The target is a DUF2170 family protein from Oceanospirillales.

Target sequence: MESFNELTLFIAEAEFNGHTFNCLPFDGEQEVLQVLVSDLDEIPVYVTVTEEQILCIGYLFNESEIREEQRPQLHEQMLEANVAMPLSSFAKIGNQYAVYGALSRTSKPENILREIVVLAQNARDALEALEEYLA

Starting nanobody binder, numbered sequentially along the chain: QVQLVESGGGLVQAGGTLKLSCAASGSISRVLSMAWYRQAPGKQRELVASIFRGGTEFYADSVKGRFTISKDNAENTLYLRMNSLKPEDTAVYYCKASLYRDGSFEDYWGQGTQVTVSS

Computed backbone of the complex, before any changes:
């Protein structure tokens, strides 16, 4: 995809593995597309295009929501899980924990849809796996 | 064991305002999102607006700038303020809550409230 607008129209009209997508673009210092994947729409996927890459982000919880005494164990589990998690990794962005994925700007359109869907599923799976660390 | 009850629907003149409420009761744990959907006669149910964990919001293109979703966490109540209503906003409006509980994701729906916008 060559531009944010082309990406937006492509995702909004797409179907991938039985999923459809509801999209809301918004402006700011960087253009961001909020994407709701059908049947996985509890956690939105944020998609942005930078000079080098397409980024996909699914926010999980704020650091204020964790059991503070278990913070080291949470971080260890996230680092270990990154090895096995398909197409996404855990990240901390400011005070938010997230699943995060990055694609080349030249990625095939199908792979962009796959990244979004897999990341949405990973975010759901992460909430299940990490529930014990939340207050 | 979670119940959602919508209220605030009714008949309103085009250009008018309504505020819908959705009261949630029962065992609530780890609410991921709450949303408003609507279904007009002869059409499929469509997403109108969502509010997510952390407070970010989604709006369908057809309502962006006119409708505002909000949530009162102390009251477990979801709101939809609808301004500048149009006849095409006429529909039954449904509240949805998506929860994470006991290791599984659960969706709950209200029974709906009618909104009718006259020209």
């Amino acid at each position: 995809m060559e531009s944010f607008n082309e990406l937006t129209l492509f995702i909004a009209e797409a179907e991938f593995n039985g999923h459809t997508f509801n999209c809301l673009p918004f402006d700011g210092e960087q253009e961001v597309l909020q994407v709701l994947v059908s049947d996985l729409d509890e956690i939105p996927v944020y998609v942005t295009v930078t000079e080098e890459q397409i980024l996909c982000i699914g926010y999980l919880f704020n650091e204020s929501e964790i059991r503070e005494e278990q913070r080291p164990q949470l971080h260890e589990q996230m680092l270990e899980a990154n090895v096995a998690m398909p197409l996404s990794s855990f990240a901390k962005i400011g005070n938010q924990y997230a699943v995060y994925g990055a694609l080349s700007r030249t990625s095939k359109p199908e792979n962009i849809l796959r990244e979004i869907v897999v990341l949405a599923q990973n975010a759901r799976d992460a909430l299940e796996a990490l529930e014990e660390y939340l207050a | 064991q979670v119940q959602l009850v919508e209220s605030g629907g009714g008949l309103v003149q085009a250009g008018g305002t309504l505020k819908l409420s959705c009261a949630a009761s029962g065992s609530i744990s780890r609410v991921l999102s709450m949303a408003w959907y609507r279904q007009a006669p002869g059409k499929q149910r469509e997403l109108v607006a969502s509010i997510f964990r952390g407070g970010t919001e989604f709006y369908a293109d057809s309502v962006k700038g006119r409708f505002t979703i909000s949530k009162d966490n102390a009251e477990n109540t979801l709101y939809l303020r609808m301004n500048s209503l149009k006849p095409e906003d006429t529909a039954v409006y449904y509240c949805k809550a998506s929860l994470y509980r006991d290791g599984s994701f659960e969706d709950y729906w209200g029974q709906g409230t009618q909104v009718t916008v006259s020209s």

All structures and binding effects here are computed predictions, not measurements.

Problem: Does predicted binding get worse or better with the binder substitution F58Y?

Solution: Much better. In CDR2, phenylalanine packs against target N22, C23, L24 and L36, and tyrosine keeps all but C23. Elsewhere, target E131 trades a hydrogen bond with binder Y100 for a salt bridge with binder R30. These shifts do not clearly explain so large a gain. The mutant becomes the parent sequence for further substitutions.

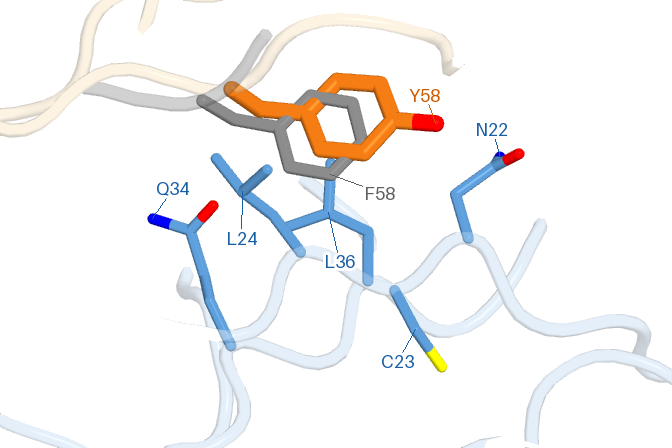
F58Y near target N22, L24 and L36, with the old side chain gray, the new one orange and target residues blue. Throughout, dashed lines are the polar contacts of just the one model drawn; a bond that most other predictions lack is treated as absent in the text.

Problem: True or false: F105Y would cost the binder some predicted binding.

Solution: True. This CDR3 ring stays against target R124 and E128, exchanges L127 for E42, and gains a hydrogen bond to the R124 backbone. Losing the hydrophobic L127 contact and binder R30's salt bridge may outweigh that bond. The parent sequence stands.

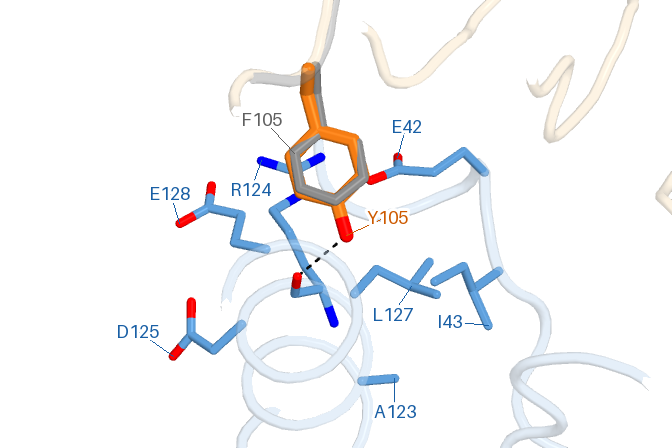
F105Y near target E42, R124, L127 and E128.

Problem: Is the Y100I mutant predicted to bind more tightly than the parent sequence?

Solution: Yes, far more tightly. In CDR3, isoleucine gives up tyrosine's hydrogen bond to the target E128 backbone, but adds L127 to its contacts with E128 and E131. The backbones of binder G103 and F105 gain hydrogen bonds to target E131 and E128, respectively. A compact hydrophobic side chain probably lets the loop settle against this helix. Y100I is kept.

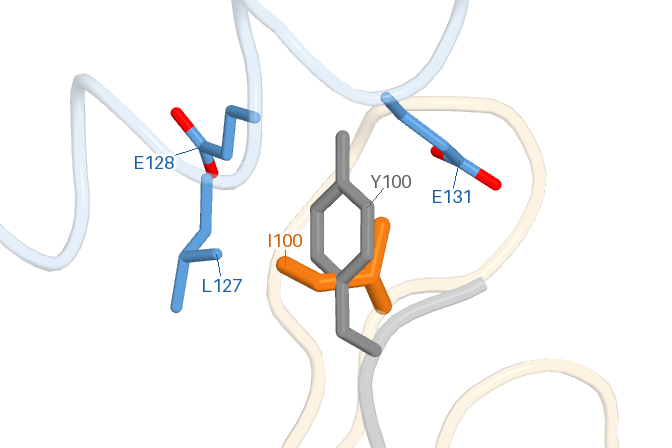
Y100I near target L127, E128 and E131.

Problem: Is Y58T/G103D/F105V a good or bad idea for binding?

Solution: Bad; predicted binding drops sharply, and no reliable bound structure emerges. In the parent sequence, binder Y58 now hydrogen-bonds to target N22, G103 bonds to target E131, and F105 lies against target E42, R124 and E128. Removing both rings and adding a negative charge near glutamates could each hurt, but the effects cannot be separated. None is kept.

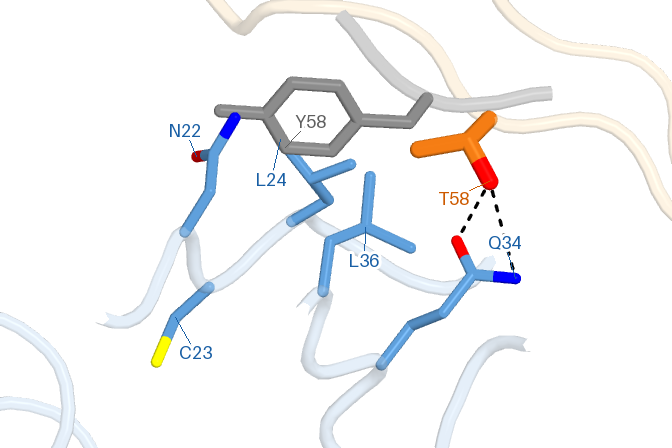
Y58T near target N22, L24 and L36.

Problem: Would ordering R53T give a better binder?

Solution: No, a much worse one is predicted, with no dependable placement on the target. This CDR2 arginine forms a salt bridge with target E65 and a hydrogen bond to the L60 backbone. Short, neutral threonine presumably cannot replace either, so R53 stays.

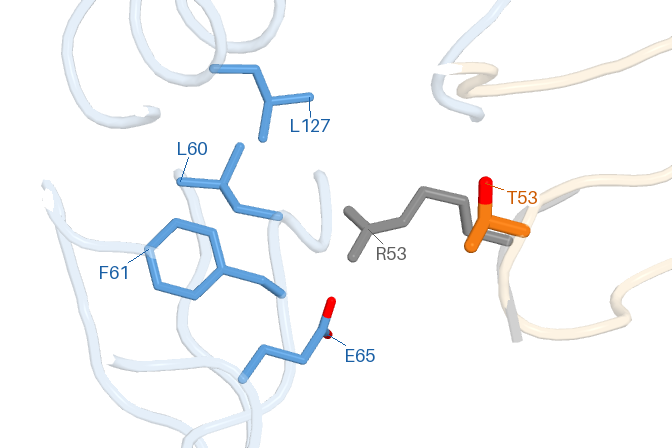
R53T overlaid on the parent sequence's pose, near target L60, F61 and E65.

Problem: Does S50R weaken or strengthen binding?

Solution: It is predicted to weaken it greatly. The CDR2 serine only grazes target L36, and the mutant cannot be positioned with confidence. A long, charged side chain may be too bulky beside this hydrophobic patch. S50 remains.

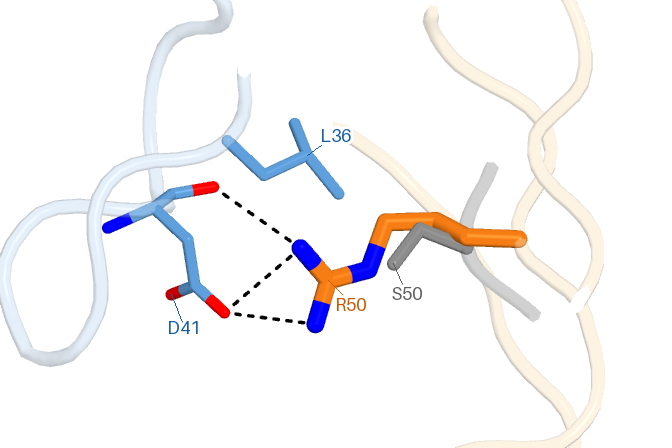
S50R near target L36 and D41.

Problem: True or false: D102P is expected to reduce binding.

Solution: True. The CDR3 aspartate hardly meets target E131, whereas proline rests against it and binder R30 regains its salt bridge there. However, binder I100 and G103 lose their contacts with E131, with G103 bonding to the target E128 backbone instead. Rigid proline may reshape the loop unfavorably, and it is not kept.

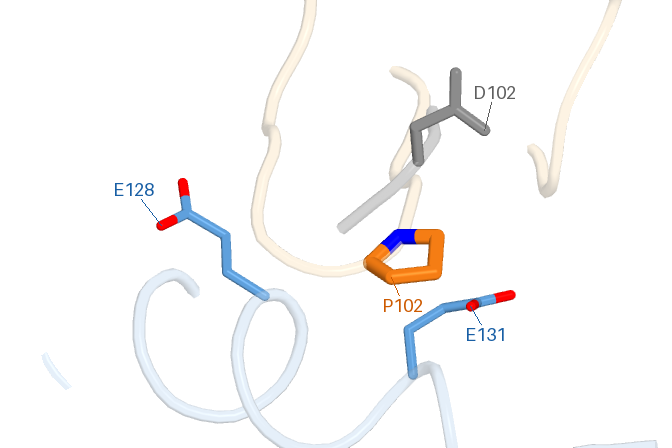
D102P near target E128 and E131, with the old binder overlaid on the new pose.

Problem: Does E57L/F105Y/E106Y bind more tightly than the parent sequence?

Solution: Yes, tighter binding is predicted. In CDR2, E57 only brushes target L24, F26 and Q34, while L57 hydrogen-bonds to Q34 through its backbone. Y105 retains phenylalanine's contacts and adds hydrogen bonds to target E42 and R124. Neither residue at CDR3 position 106 makes lasting contact.

Removing two negative charges may also suit this acidic target, but no single substitution can be credited. F105Y alone hurt before Y100I was present, so its effect may depend on context. All three enter the parent sequence.

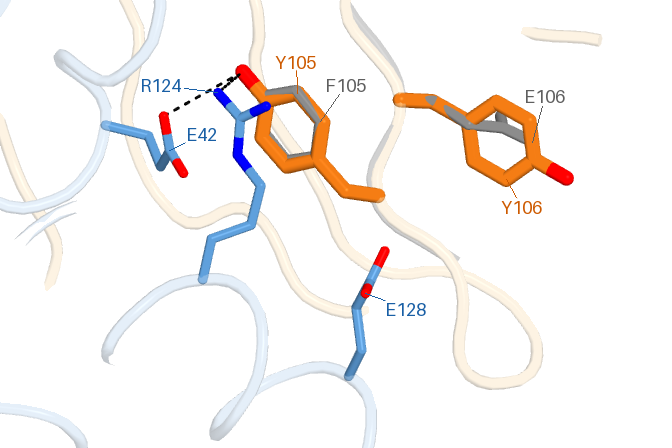
F105Y and E106Y, shown with target E42, R124 and E128.

Problem: Is I100L good or bad for binding?

Solution: Neither; predicted binding holds steady. Leucine sits against target L127, E128 and E131 just as isoleucine does, suggesting that either aliphatic shape fits. Binder R30 gains a salt bridge to target E131, while binder S98 loses touch with target E42. The parent sequence keeps I100.

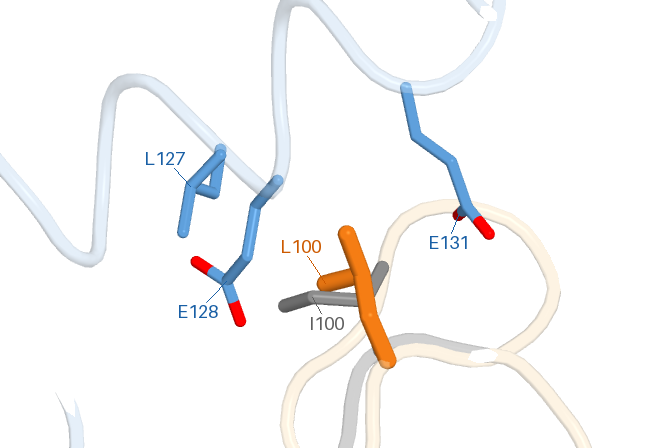
I100L near target L127, E128 and E131.

Problem: Would Y105W be an upgrade on the parent sequence?

Solution: No, it is predicted to bind far more weakly. Tryptophan still lies against target E42, R124 and E128, but loses the hydrogen bonds to E42 and R124. Binder Y58's bond to target N22 also disappears. Phenylalanine worked without those position 105 bonds, so tryptophan's bulk may contribute too. Y105 stays.

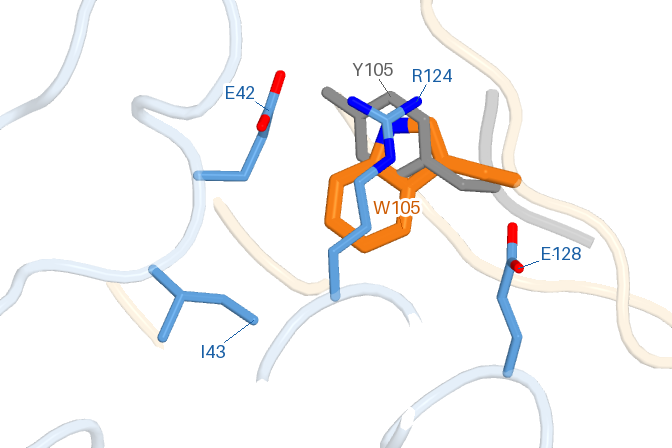
Y105W near target E42, R124 and E128.

Problem: Does binding get worse or better with R101H?

Solution: Most likely neither, by prediction. Both side chains at this CDR3 position scarcely reach target E131, so arginine's positive charge seems to contribute little. The parent sequence is unchanged.

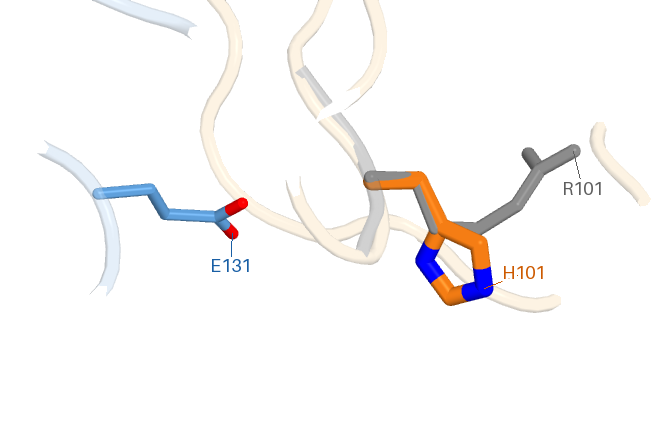
R101H near target E131.

Problem: True or false: Y58V would sacrifice predicted binding.

Solution: True, a great deal of it. Tyrosine hydrogen-bonds to target N22 and covers N22, L24 and L36, whereas valine reaches only L24. Binder L57, K64 and S98 lose contacts too. Valine is apparently too small to span this strand surface, so Y58 stays.

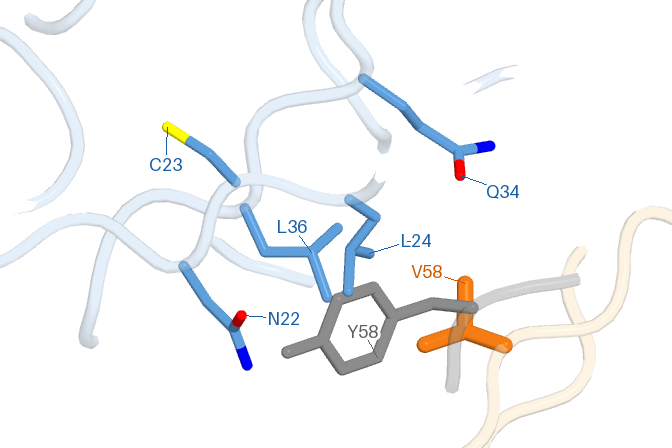
Y58V near target N22, L24 and L36.

Problem: Does the L32F mutant hold the target more tightly?

Solution: No, predicted binding is weaker. The CDR1 leucine touches both target E42 and L127, while phenylalanine touches only L127. Although binder R30 gains a hydrogen bond to the target L134 backbone, the stiff ring seems a poorer fit. L32 remains.

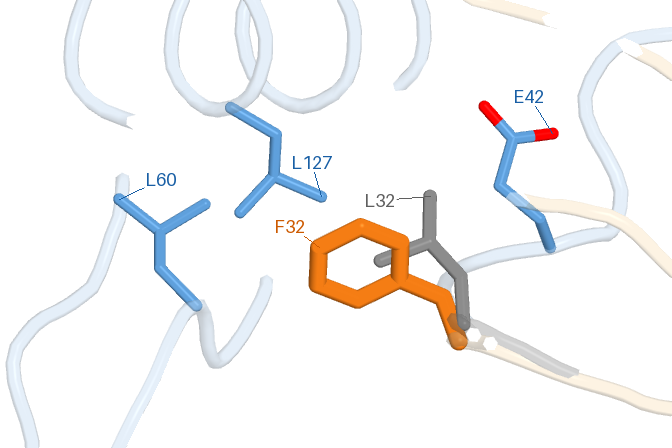
L32F near target E42, L60 and L127.

Problem: Is R53E a good or bad move for binding?

Solution: Bad; predicted affinity falls steeply, and the model finds no convincing pose. Glutamate would put a like charge near target E65 and cannot donate arginine's hydrogen bond to the L60 backbone. Since neutral threonine also fared badly, losing arginine's interactions may be enough even without repulsion. R53 stays.

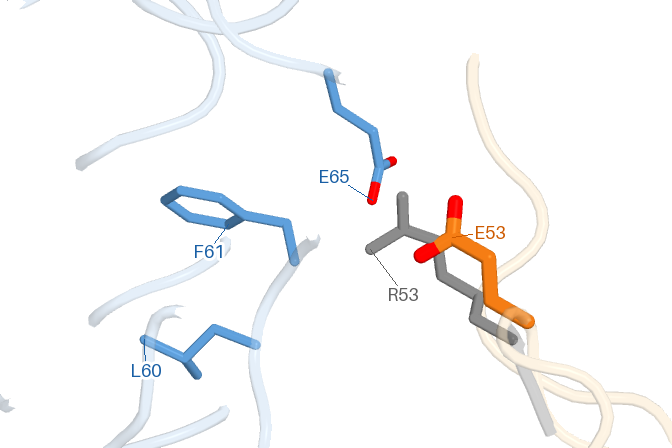
R53E overlaid on the parent sequence's pose, near target L60, F61 and E65.

Problem: Would choosing F52Y yield a better binder?

Solution: No, a far worse one is expected. The CDR2 ring keeps its contacts with target L36, E42 and P44 and even adds a hydrogen bond to the D41 backbone. The contacts do not explain the loss, though burying a hydroxyl here may be costly. F52 is retained.

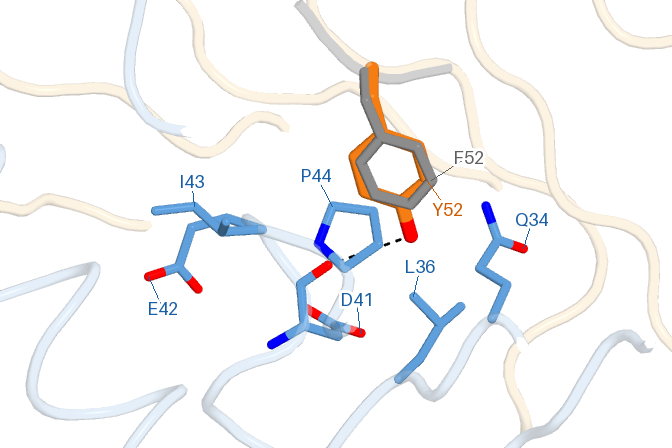
F52Y near target L36, D41, E42 and P44.

The best design overall is E57L/F58Y/Y100I/F105Y/E106Y, predicted to bind far better than the starting nanobody, with a confidently modelled interface.

Final sequence: QVQLVESGGGLVQAGGTLKLSCAASGSISRVLSMAWYRQAPGKQRELVASIFRGGTLYYADSVKGRFTISKDNAENTLYLRMNSLKPEDTAVYYCKASLIRDGSYYDYWGQGTQVTVSS

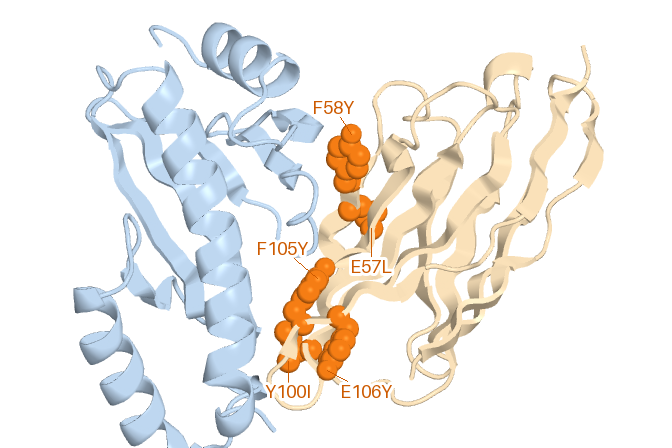
The final complex, with the target pale blue, the binder pale orange and side chains that differ from the start as orange spheres.

In CDR2, the predictions favor tyrosine at 58 over target N22, L24 and L36, phenylalanine at 52 against target L36 and P44, and arginine at 53 to reach target E65. Along the target's R124–E131 helix, they favor isoleucine or leucine at binder position 100 and leucine at 32. Tyrosine at 105 bridges target E42 and R124, although it improved predicted binding only alongside E57L and E106Y. Binder Y37 and K96 engage target D41 but were never varied, while position 101 tolerates histidine.

The predictions argue against shrinking binder residue 58, replacing R53, adding a hydroxyl at 52, placing proline at 102, or introducing arginine at 50, phenylalanine at 32 or tryptophan at 105.